Designing a minibinder against a two-component response regulator

This site asks a binder to cover exposed aromatic side chains while accommodating the charged and polar groups beside them. The target is a two-component response regulator transcriptional regulatory protein, possibly a single domain of it, and the binder is a helical miniprotein of 68 residues. All structures and binding outcomes here are computed predictions, not experimental measurements.

Target sequence: MARIVLIEDSPTDRAVFTQWLRRAGHEVLEADNAEDGLQLVRDQVPQLVLMDVVLPGMSGFQATRAMARDAAIKHIPVIIVSTKAMETDKAWGLRQGAADYIVKPPREDELIARINELVA

Starting binder: PPKVTKEQLEAIKSLFEAGAFGSVDEILEAIEFFKVKPEVLERAKEIAAEIDSVEIMIKIIEYMESEQ

Backbone model:
């Protein structure tokens, strides 16, 4: 069991991912924008962050970079989950500090397995 | 011969459209990360020296298009 912050502005995707995470035994804290999500991360210090890229305001790329620059939270692994599917999008996301990059739509078993490896 | 590959240009444009760059320095970092030729990077830095804005990022992309 891990505490996970999910930063996702799509209500459909947020509901699906939250259901999968809770079914896997995880606690989920949701945000629909990066600014609120980063505040949750600072306040709650989760074991993992799921980060969408295309968000209102600050992008998931910028938010991932902001986490990597914050000594208090840079240890927390970020998995980017995004419709941006180019290998160069993935390379840049990892360059920003993400531990993994998954192109939407993920499979439930794939997403949970990657999370469990990082929080183990 | 092209100084900027199609792949390099598409990478920068894709990231710009996704809001990846919070400053001109970040687009310059990406240009270097994707191995764009040093002469293109140096010209992009000259363009950037004027103003730090989305407008300048667009000018850098337009310059890269002209070198394709």
């Amino acid at each position: 069991m891990a505490r996970i912050v999910l930063i996702e502005d799509s209500p459909t995707d947020r509901a699906v991912f939250t259901q999968w995470l809770r079914r896997a035994g995880h606690e989920v804290l949701e945000a629909d924008n990066a600014e609120d999500g980063l505040q949750l991360v600072r306040d709650q210090v989760p074991q993992l962050v799921l980060m969408d890229v295309v968000l209102p305001g600050m992008s998931g790329f910028q938010a991932t970079r902001a986490m990597a620059r914050d000594a208090a939270i840079k240890h927390i692994p970020v998995i980017i989950v995004s419709t941006k599917a180019m290998e160069t999008d993935k390379a840049w996301g990892l360059r920003q500090g993400a531990a993994d990059y998954i192109v939407k739509p993920p499979r439930e078993d794939e997403l949970i397995a990657r999370i469990n490896e990082l929080v183990a | 011969p092209p100084k900027v590959t199609k792949e390099q240009l598409e990478a920068i444009k894709s990231l710009f459209e996704a809001g990846a760059f919070g400053s001109v320095d970040e687009i310059l970092e990406a240009i270097e990360f994707f191995k764009v030729k040093p002469e293109v990077l140096e010209r992009a830095k000259e363009i950037a020296a004027e103003i730090d804005s989305v407008e300048i990022m667009i000018k850098i992309i337009e310059y890269m298009e002209s070198e394709q």

The starting design meets target Phe61 and Trp92 with its first two helices and the loop between them. Binder Glu26 and Glu29 pair with target arginines, while binder Ser14 hydrogen-bonds to target Lys84 and Asp89. Each variant is built on the running best, initially this design, and compared with it.

The variant with leucine in place of binder Ala11 and tryptophan in place of Phe33 is predicted to lose affinity. Originally Ala11 rests against target Thr88, and Phe33 against target Ala91, Trp92 and Arg95. Both replacements are larger and may crowd the interface, but no reliable bound structure emerges to confirm it.

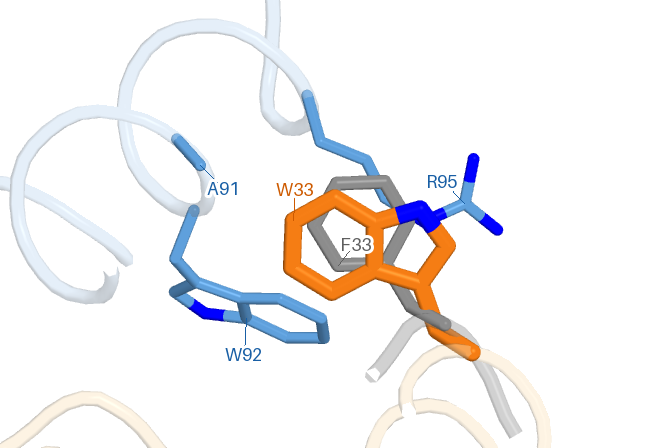
Tryptophan in place of binder Phe33 beside target Ala91, Trp92 and Arg95, with the old side chain gray, the new one orange and target residues blue. In every panel, a dashed line is a polar contact in that particular model; the description keeps to bonds found in a majority of the models.

With aspartate in place of binder Ala18 and tyrosine in place of Ala30, the predicted binding outlook is negative. Ala18 lies against target Phe61 and Lys84, and Ala30 against target Trp92. The variant's placement is uncertain, though a charge beside one ring or added bulk beside the other could be costly.

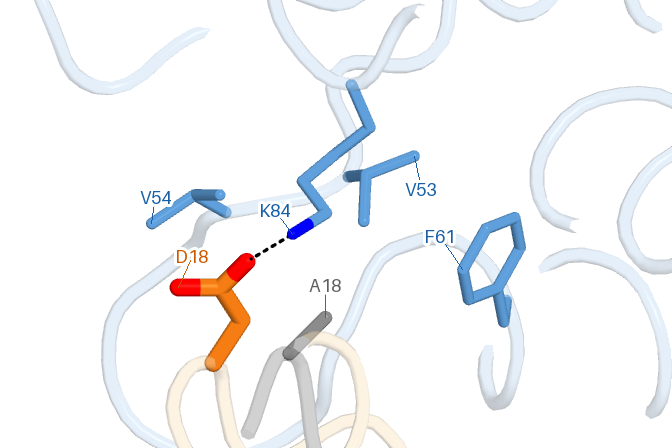
Aspartate in place of binder Ala18, near target Val53, Val54, Phe61 and Lys84.

Aspartate in place of binder Ala20 with valine in place of Phe33 reads as a probable loss in computed affinity. The first puts a carboxylate where a methyl group meets target Phe61, and the second shortens the side chain covering target Trp92. Without a dependable pose, the new contacts are unknown.

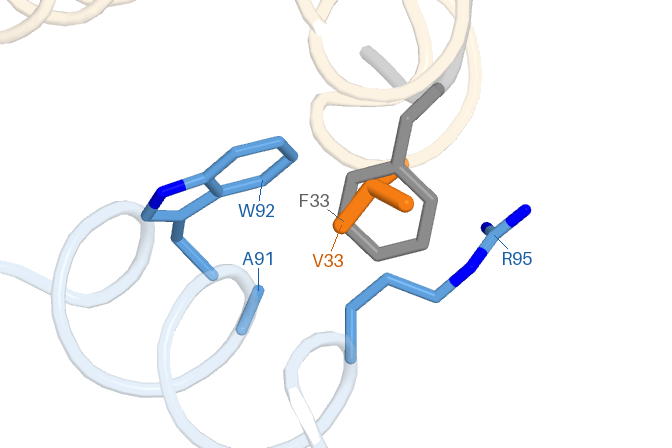
Valine in place of binder Phe33, near target Ala91, Trp92 and Arg95.

The variant with leucine in place of binder Phe33 roughly keeps its predicted affinity. Leucine still reaches target Ala91, Trp92 and Arg95, suggesting that an aliphatic side chain can do the ring's job. Neighbouring contacts shift, with binder Glu26 meeting target Trp92 as binder Phe34 leaves it. The substitution is not carried forward.

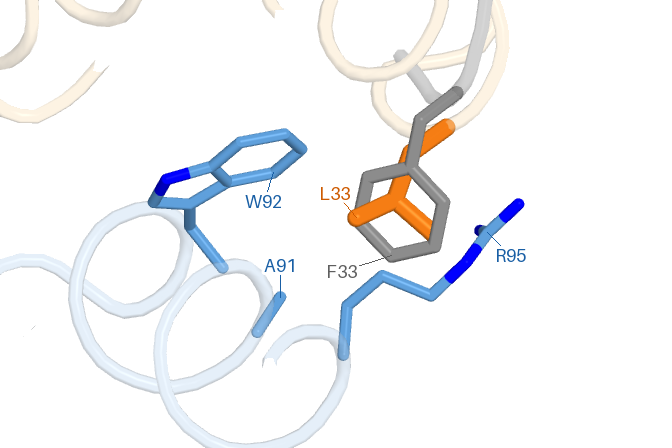
Leucine in place of binder Phe33, near target Ala91, Trp92 and Arg95.

For tryptophan in place of binder Leu15 and tyrosine in place of Glu26, the modelled outlook is strongly negative. Leu15 contacts target Phe61 and Trp92, where an indole may be too large, and tyrosine cannot reproduce the salt bridge from Glu26 to target Arg65. The variant finds no convincing bound arrangement.

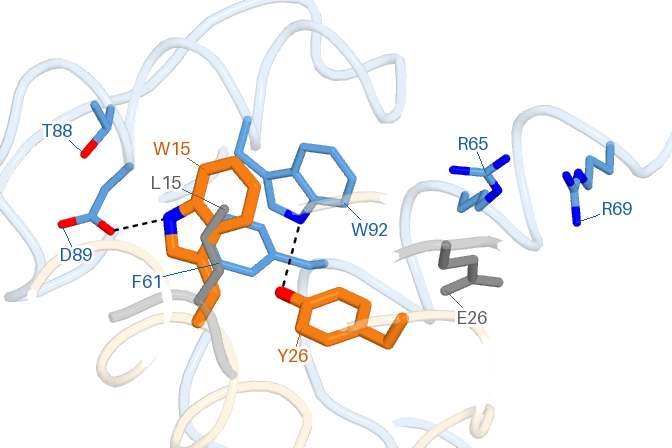
Tryptophan in place of binder Leu15 and tyrosine in place of Glu26, near target Phe61, Arg65 and Trp92.

Asparagine in place of binder Pro1 with isoleucine in place of Leu15 probably brings a gain in predicted affinity. Position 1 makes no lasting target contact either way, and Ile15 retains target Phe61 and Trp92. Binder Ala18 and Ala20 gain backbone hydrogen bonds to target Leu55 and Gly57, respectively, while the binder loop gives up contacts with target Ser59, Phe61 and Trp92. That exchange may help, but neither substitution can be credited alone. This becomes the running best.

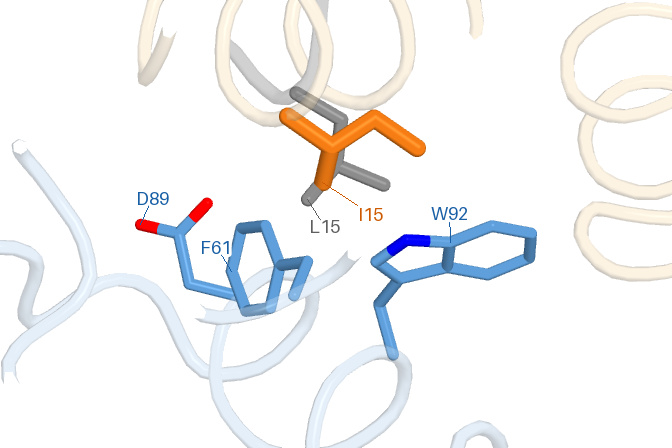
Isoleucine in place of binder Leu15, near target Phe61, Asp89 and Trp92.

The variant with tyrosine in place of binder Ala20 and tryptophan in place of Phe33 loses much of its predicted affinity. Ala20 sits close against target Gly57, and Phe33 against target Ala91, Trp92 and Arg95. Larger rings may not fit, although the complex is too uncertain to locate a clash.

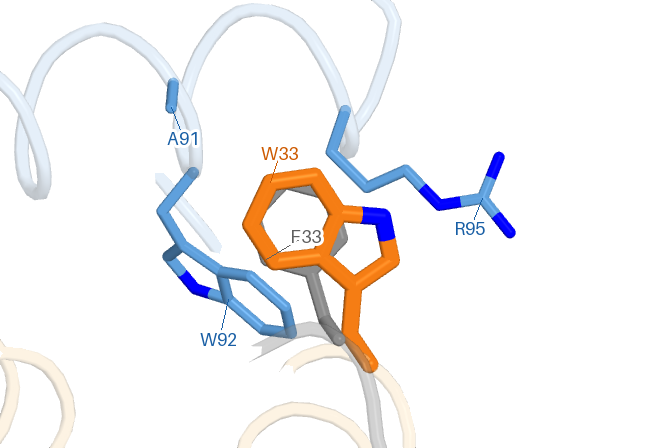
Tryptophan in place of binder Phe33, near target Ala91, Trp92 and Arg95.

With leucine in place of binder Phe21 and glutamate in place of Phe33, the expected effect on binding is negative. Leu21 preserves contacts with target Gly57 and Gln62 and adds a backbone hydrogen bond to Gly57. Glu33 gains a salt bridge to target Arg95 but leaves target Ala91. The new polar bonds apparently do not repay the lost hydrophobic surface.

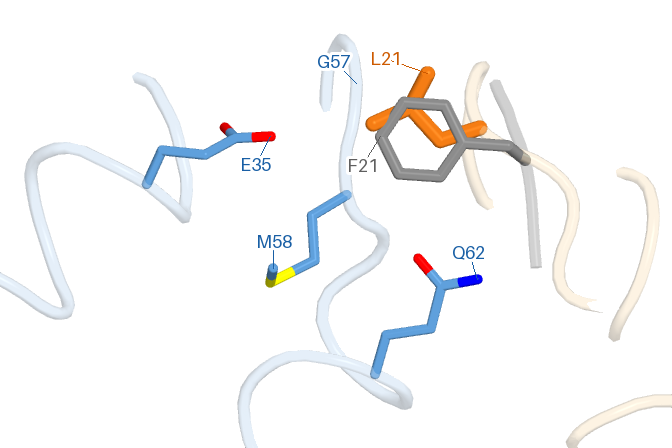
Leucine in place of binder Phe21, near target Gly57, Met58 and Gln62.

Glutamate in place of binder Ser14 with asparagine in place of Ala18 reads as a large loss in modelled affinity. Glu14 forms a salt bridge with target Lys84 but brings negative charge near target Asp89, formerly serine's hydrogen-bond partner. Asn18 loses alanine's contacts with target Phe61 and Leu55, and the adjoining loop loses backbone hydrogen bonds. Repulsion and poorer packing may both contribute.

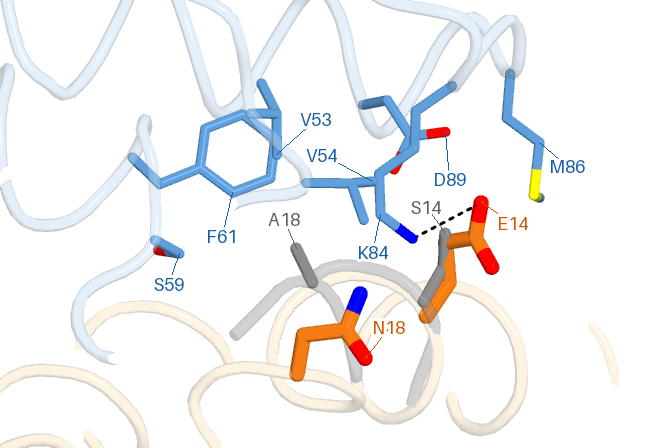
Glutamate in place of binder Ser14 and asparagine in place of Ala18, near target Phe61, Lys84 and Asp89.

The variant with glutamate in place of binder Ser66 is predicted to keep about the same affinity. Neither side chain steadily engages the target from this position in the fourth helix, and serine stays.

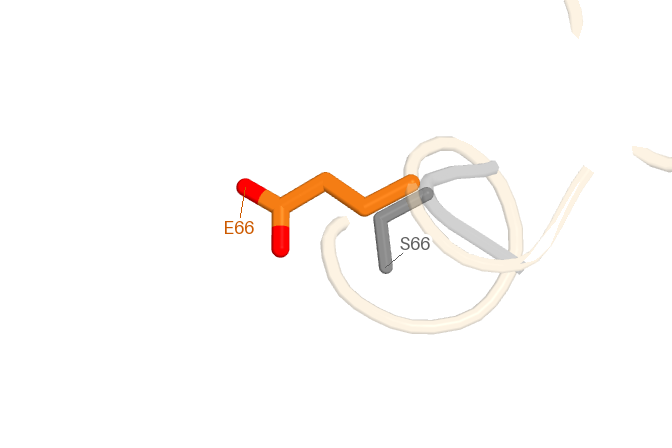
Glutamate in place of binder Ser66, with no target residue close enough to draw.

For glycine in place of binder Ala48 and glutamate in place of Ile58, the computed binding outlook is positive. These positions, in the third and fourth helices, make no sustained target contact before or after. Binder Phe21 regains target Trp92, while the backbone bonds to target Leu55 and Gly57 disappear. The contacts do not readily explain the gain, and both substitutions join the running best.

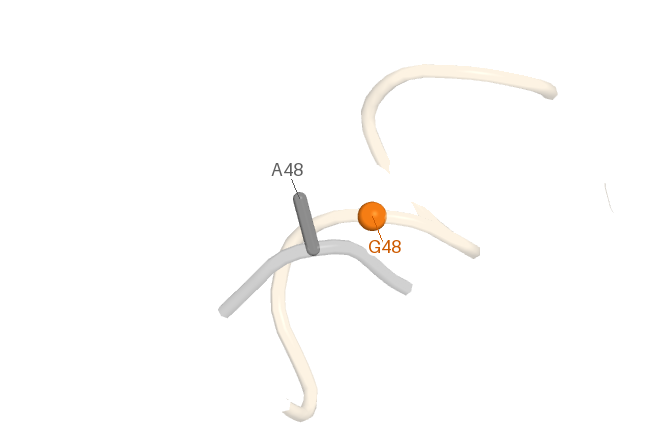
Glycine in place of binder Ala48, with no target residue close enough to draw.

Threonine in place of binder Gly22 with aspartate in place of Glu26 probably means a steep fall in predicted affinity. Thr22 presses against target Gln62, which glycine only grazes. Asp26 keeps the salt bridge to target Arg65 but loses glutamate's packing against it, and binder Phe21 leaves target Trp92. Either the shorter acid or a less flexible loop could be responsible.

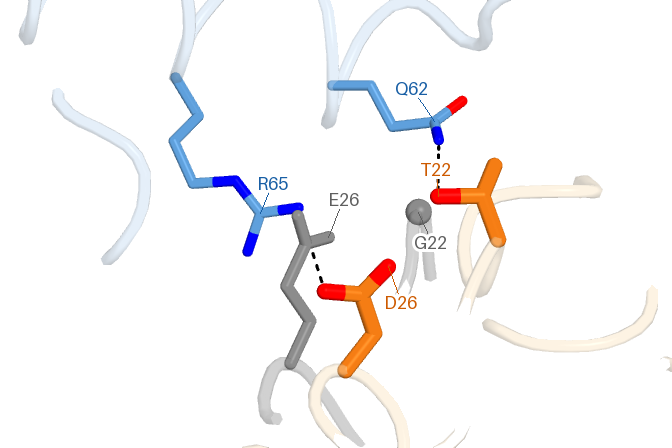
Threonine in place of binder Gly22 and aspartate in place of Glu26, near target Gln62 and Arg65.

The variant with aspartate in place of binder Glu26 and methionine in place of Glu29 is predicted to lose affinity heavily. The glutamates' salt bridges to target Arg65 and Arg95 vanish. Asp26 merely brushes target Trp92, and Met29 skims target Arg65 and Trp92, suggesting that this edge needs both charge and reach.

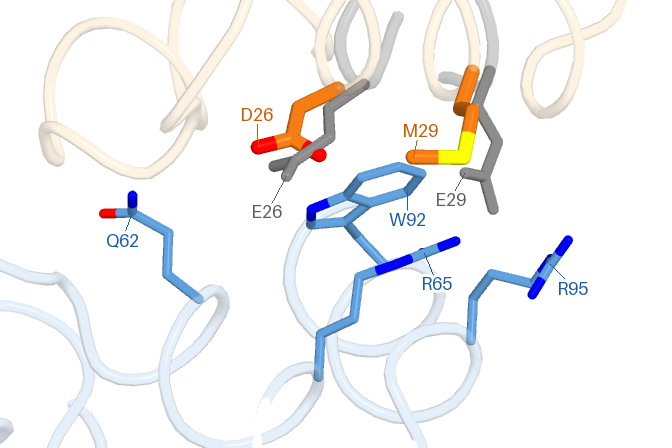
Aspartate in place of binder Glu26 and methionine in place of Glu29, near target Arg65, Trp92 and Arg95.

With leucine in place of binder Ile15, the predicted outlook is positive. Both isomers contact target Phe61 and Trp92, but binder Gly19 now recovers its backbone hydrogen bond to target Ser59. Leucine branches farther from the backbone and may seat the helix better in this background. The reversion enters the running best, and cautions against crediting isoleucine for the earlier gain.

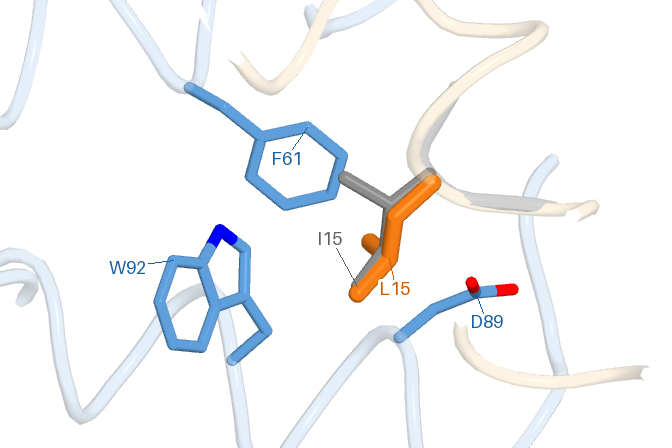
Leucine in place of binder Ile15, near target Phe61, Asp89 and Trp92.

Alanine in place of binder Glu29 with isoleucine in place of Phe34 reads as a major loss in computed affinity. Ala29 forfeits the salt bridges to target Arg65 and Arg95 and scarcely reaches target Trp92, while Ile34 loses target Thr88. A new salt bridge from binder Glu17 to target Lys84 apparently cannot compensate.

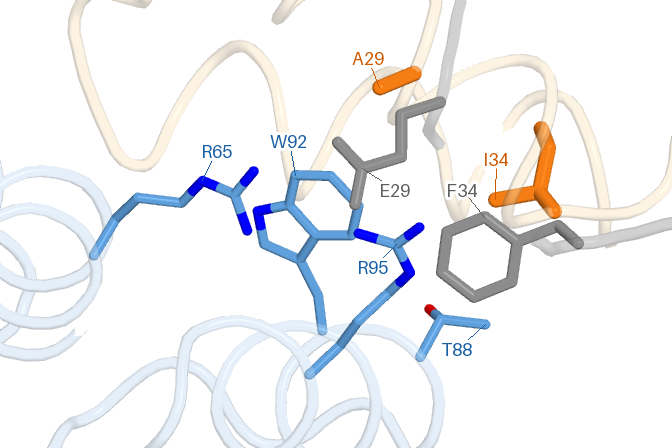
Alanine in place of binder Glu29 and isoleucine in place of Phe34, near target Arg65, Thr88, Trp92 and Arg95.

The variant with lysine in place of binder Val54 loses predicted affinity. Neither residue holds a target contact, so the interface offers no explanation. An effect on the binder's own fold is possible.

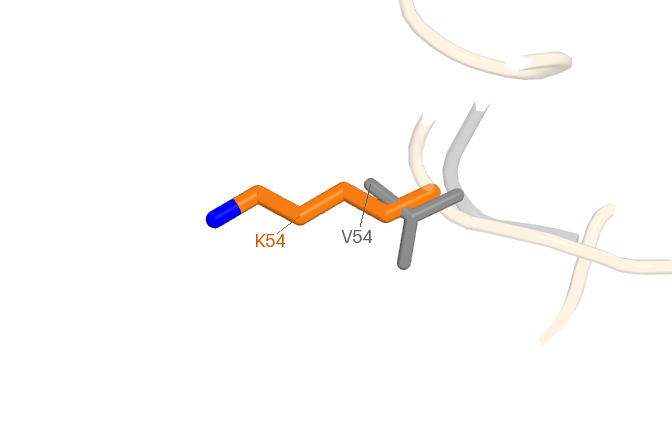
Lysine in place of binder Val54, with no target residue close enough to draw.

For aspartate in place of binder Glu26 and proline in place of Phe33, the modelled outlook is sharply negative. Aspartate shortens the reach toward target Arg65, while proline removes the ring against target Trp92 and may disrupt the second helix. No trustworthy complex is available to separate these effects.

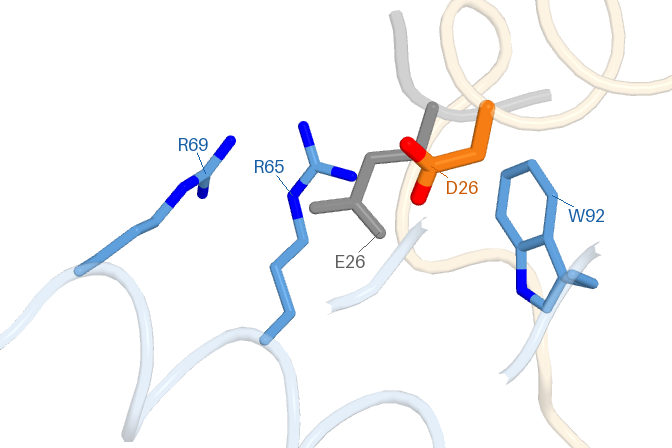
Aspartate in place of binder Glu26, near target Arg65, Arg69 and Trp92.

Leucine in place of binder Ala11 with asparagine in place of Phe34 probably costs a great deal of predicted affinity. Both original residues lean on target Thr88, so the pair may crowd one side of it while stripping nonpolar cover from another. The bound geometry remains unresolved.

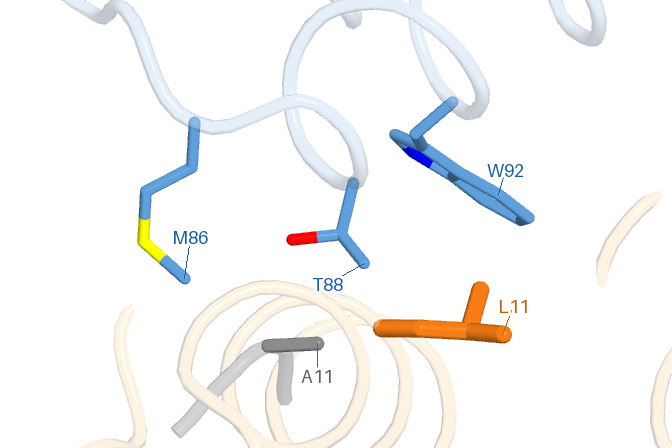
Leucine in place of binder Ala11, laid onto the earlier design's pose, near target Met86, Thr88 and Trp92.

The variant with glutamine in place of binder Phe33 suffers a large predicted loss of affinity. Gln33 keeps target Arg95 but loses target Ala91 and Trp92, and binder Ser14 loses its hydrogen bond to target Asp89. Given leucine's earlier tolerance, nonpolar coverage seems to matter here more than aromaticity.

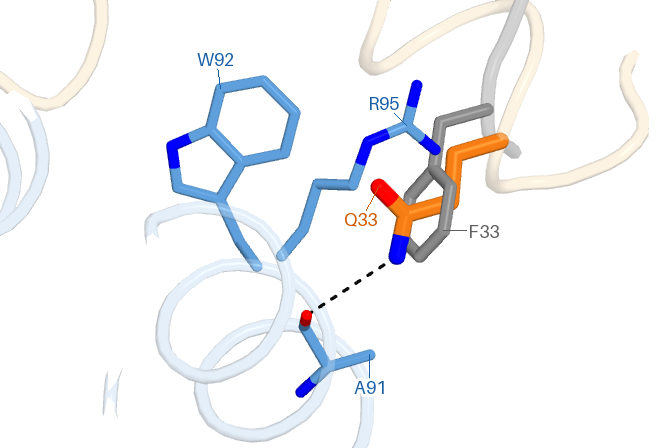
Glutamine in place of binder Phe33, near target Ala91, Trp92 and Arg95.

The best design overall is the variant that restores binder Leu15. It carries asparagine in place of Pro1, glycine in place of Ala48 and glutamate in place of Ile58. Its interface is confidently modelled, and its predicted binding is far better than the starting design's. None of these substitutions steadily touches the target, so the benefit is presumably indirect.

Final binder: NPKVTKEQLEAIKSLFEAGAFGSVDEILEAIEFFKVKPEVLERAKEIGAEIDSVEIMEKIIEYMESEQ

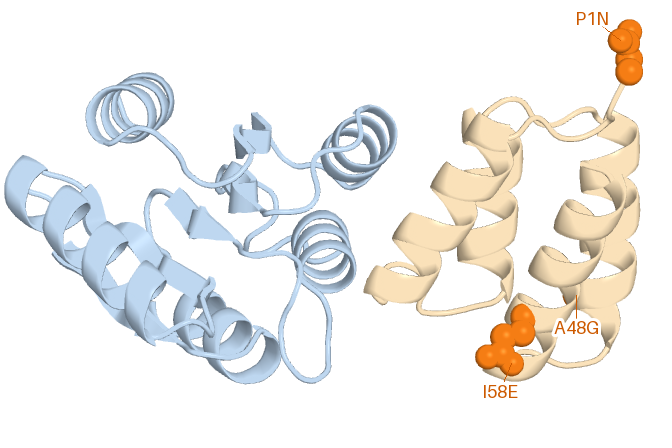
The final complex, with the target pale blue, the binder pale orange and side chains that differ from the start as orange spheres.

The predictions favor a binder that covers target Phe61 and Trp92 with closely fitted nonpolar side chains: leucine at binder position 15 and phenylalanine or leucine at 33, supported by Phe21 and, against target Thr88, Phe34. They favor keeping small alanines at binder positions 11, 18, 20 and 30, serine at 14 for target Lys84 and Asp89, and full-length glutamates at 26 and 29 for target Arg65 and Arg95. They disfavor bulk or charge at those alanines, an acid beside target Asp89, shortened or neutralized glutamates, a polar residue at binder position 33 and lysine at binder position 54. The preferences at binder positions 15, 33 and 54 have support from single substitutions, while the others rest on paired changes and are less certain.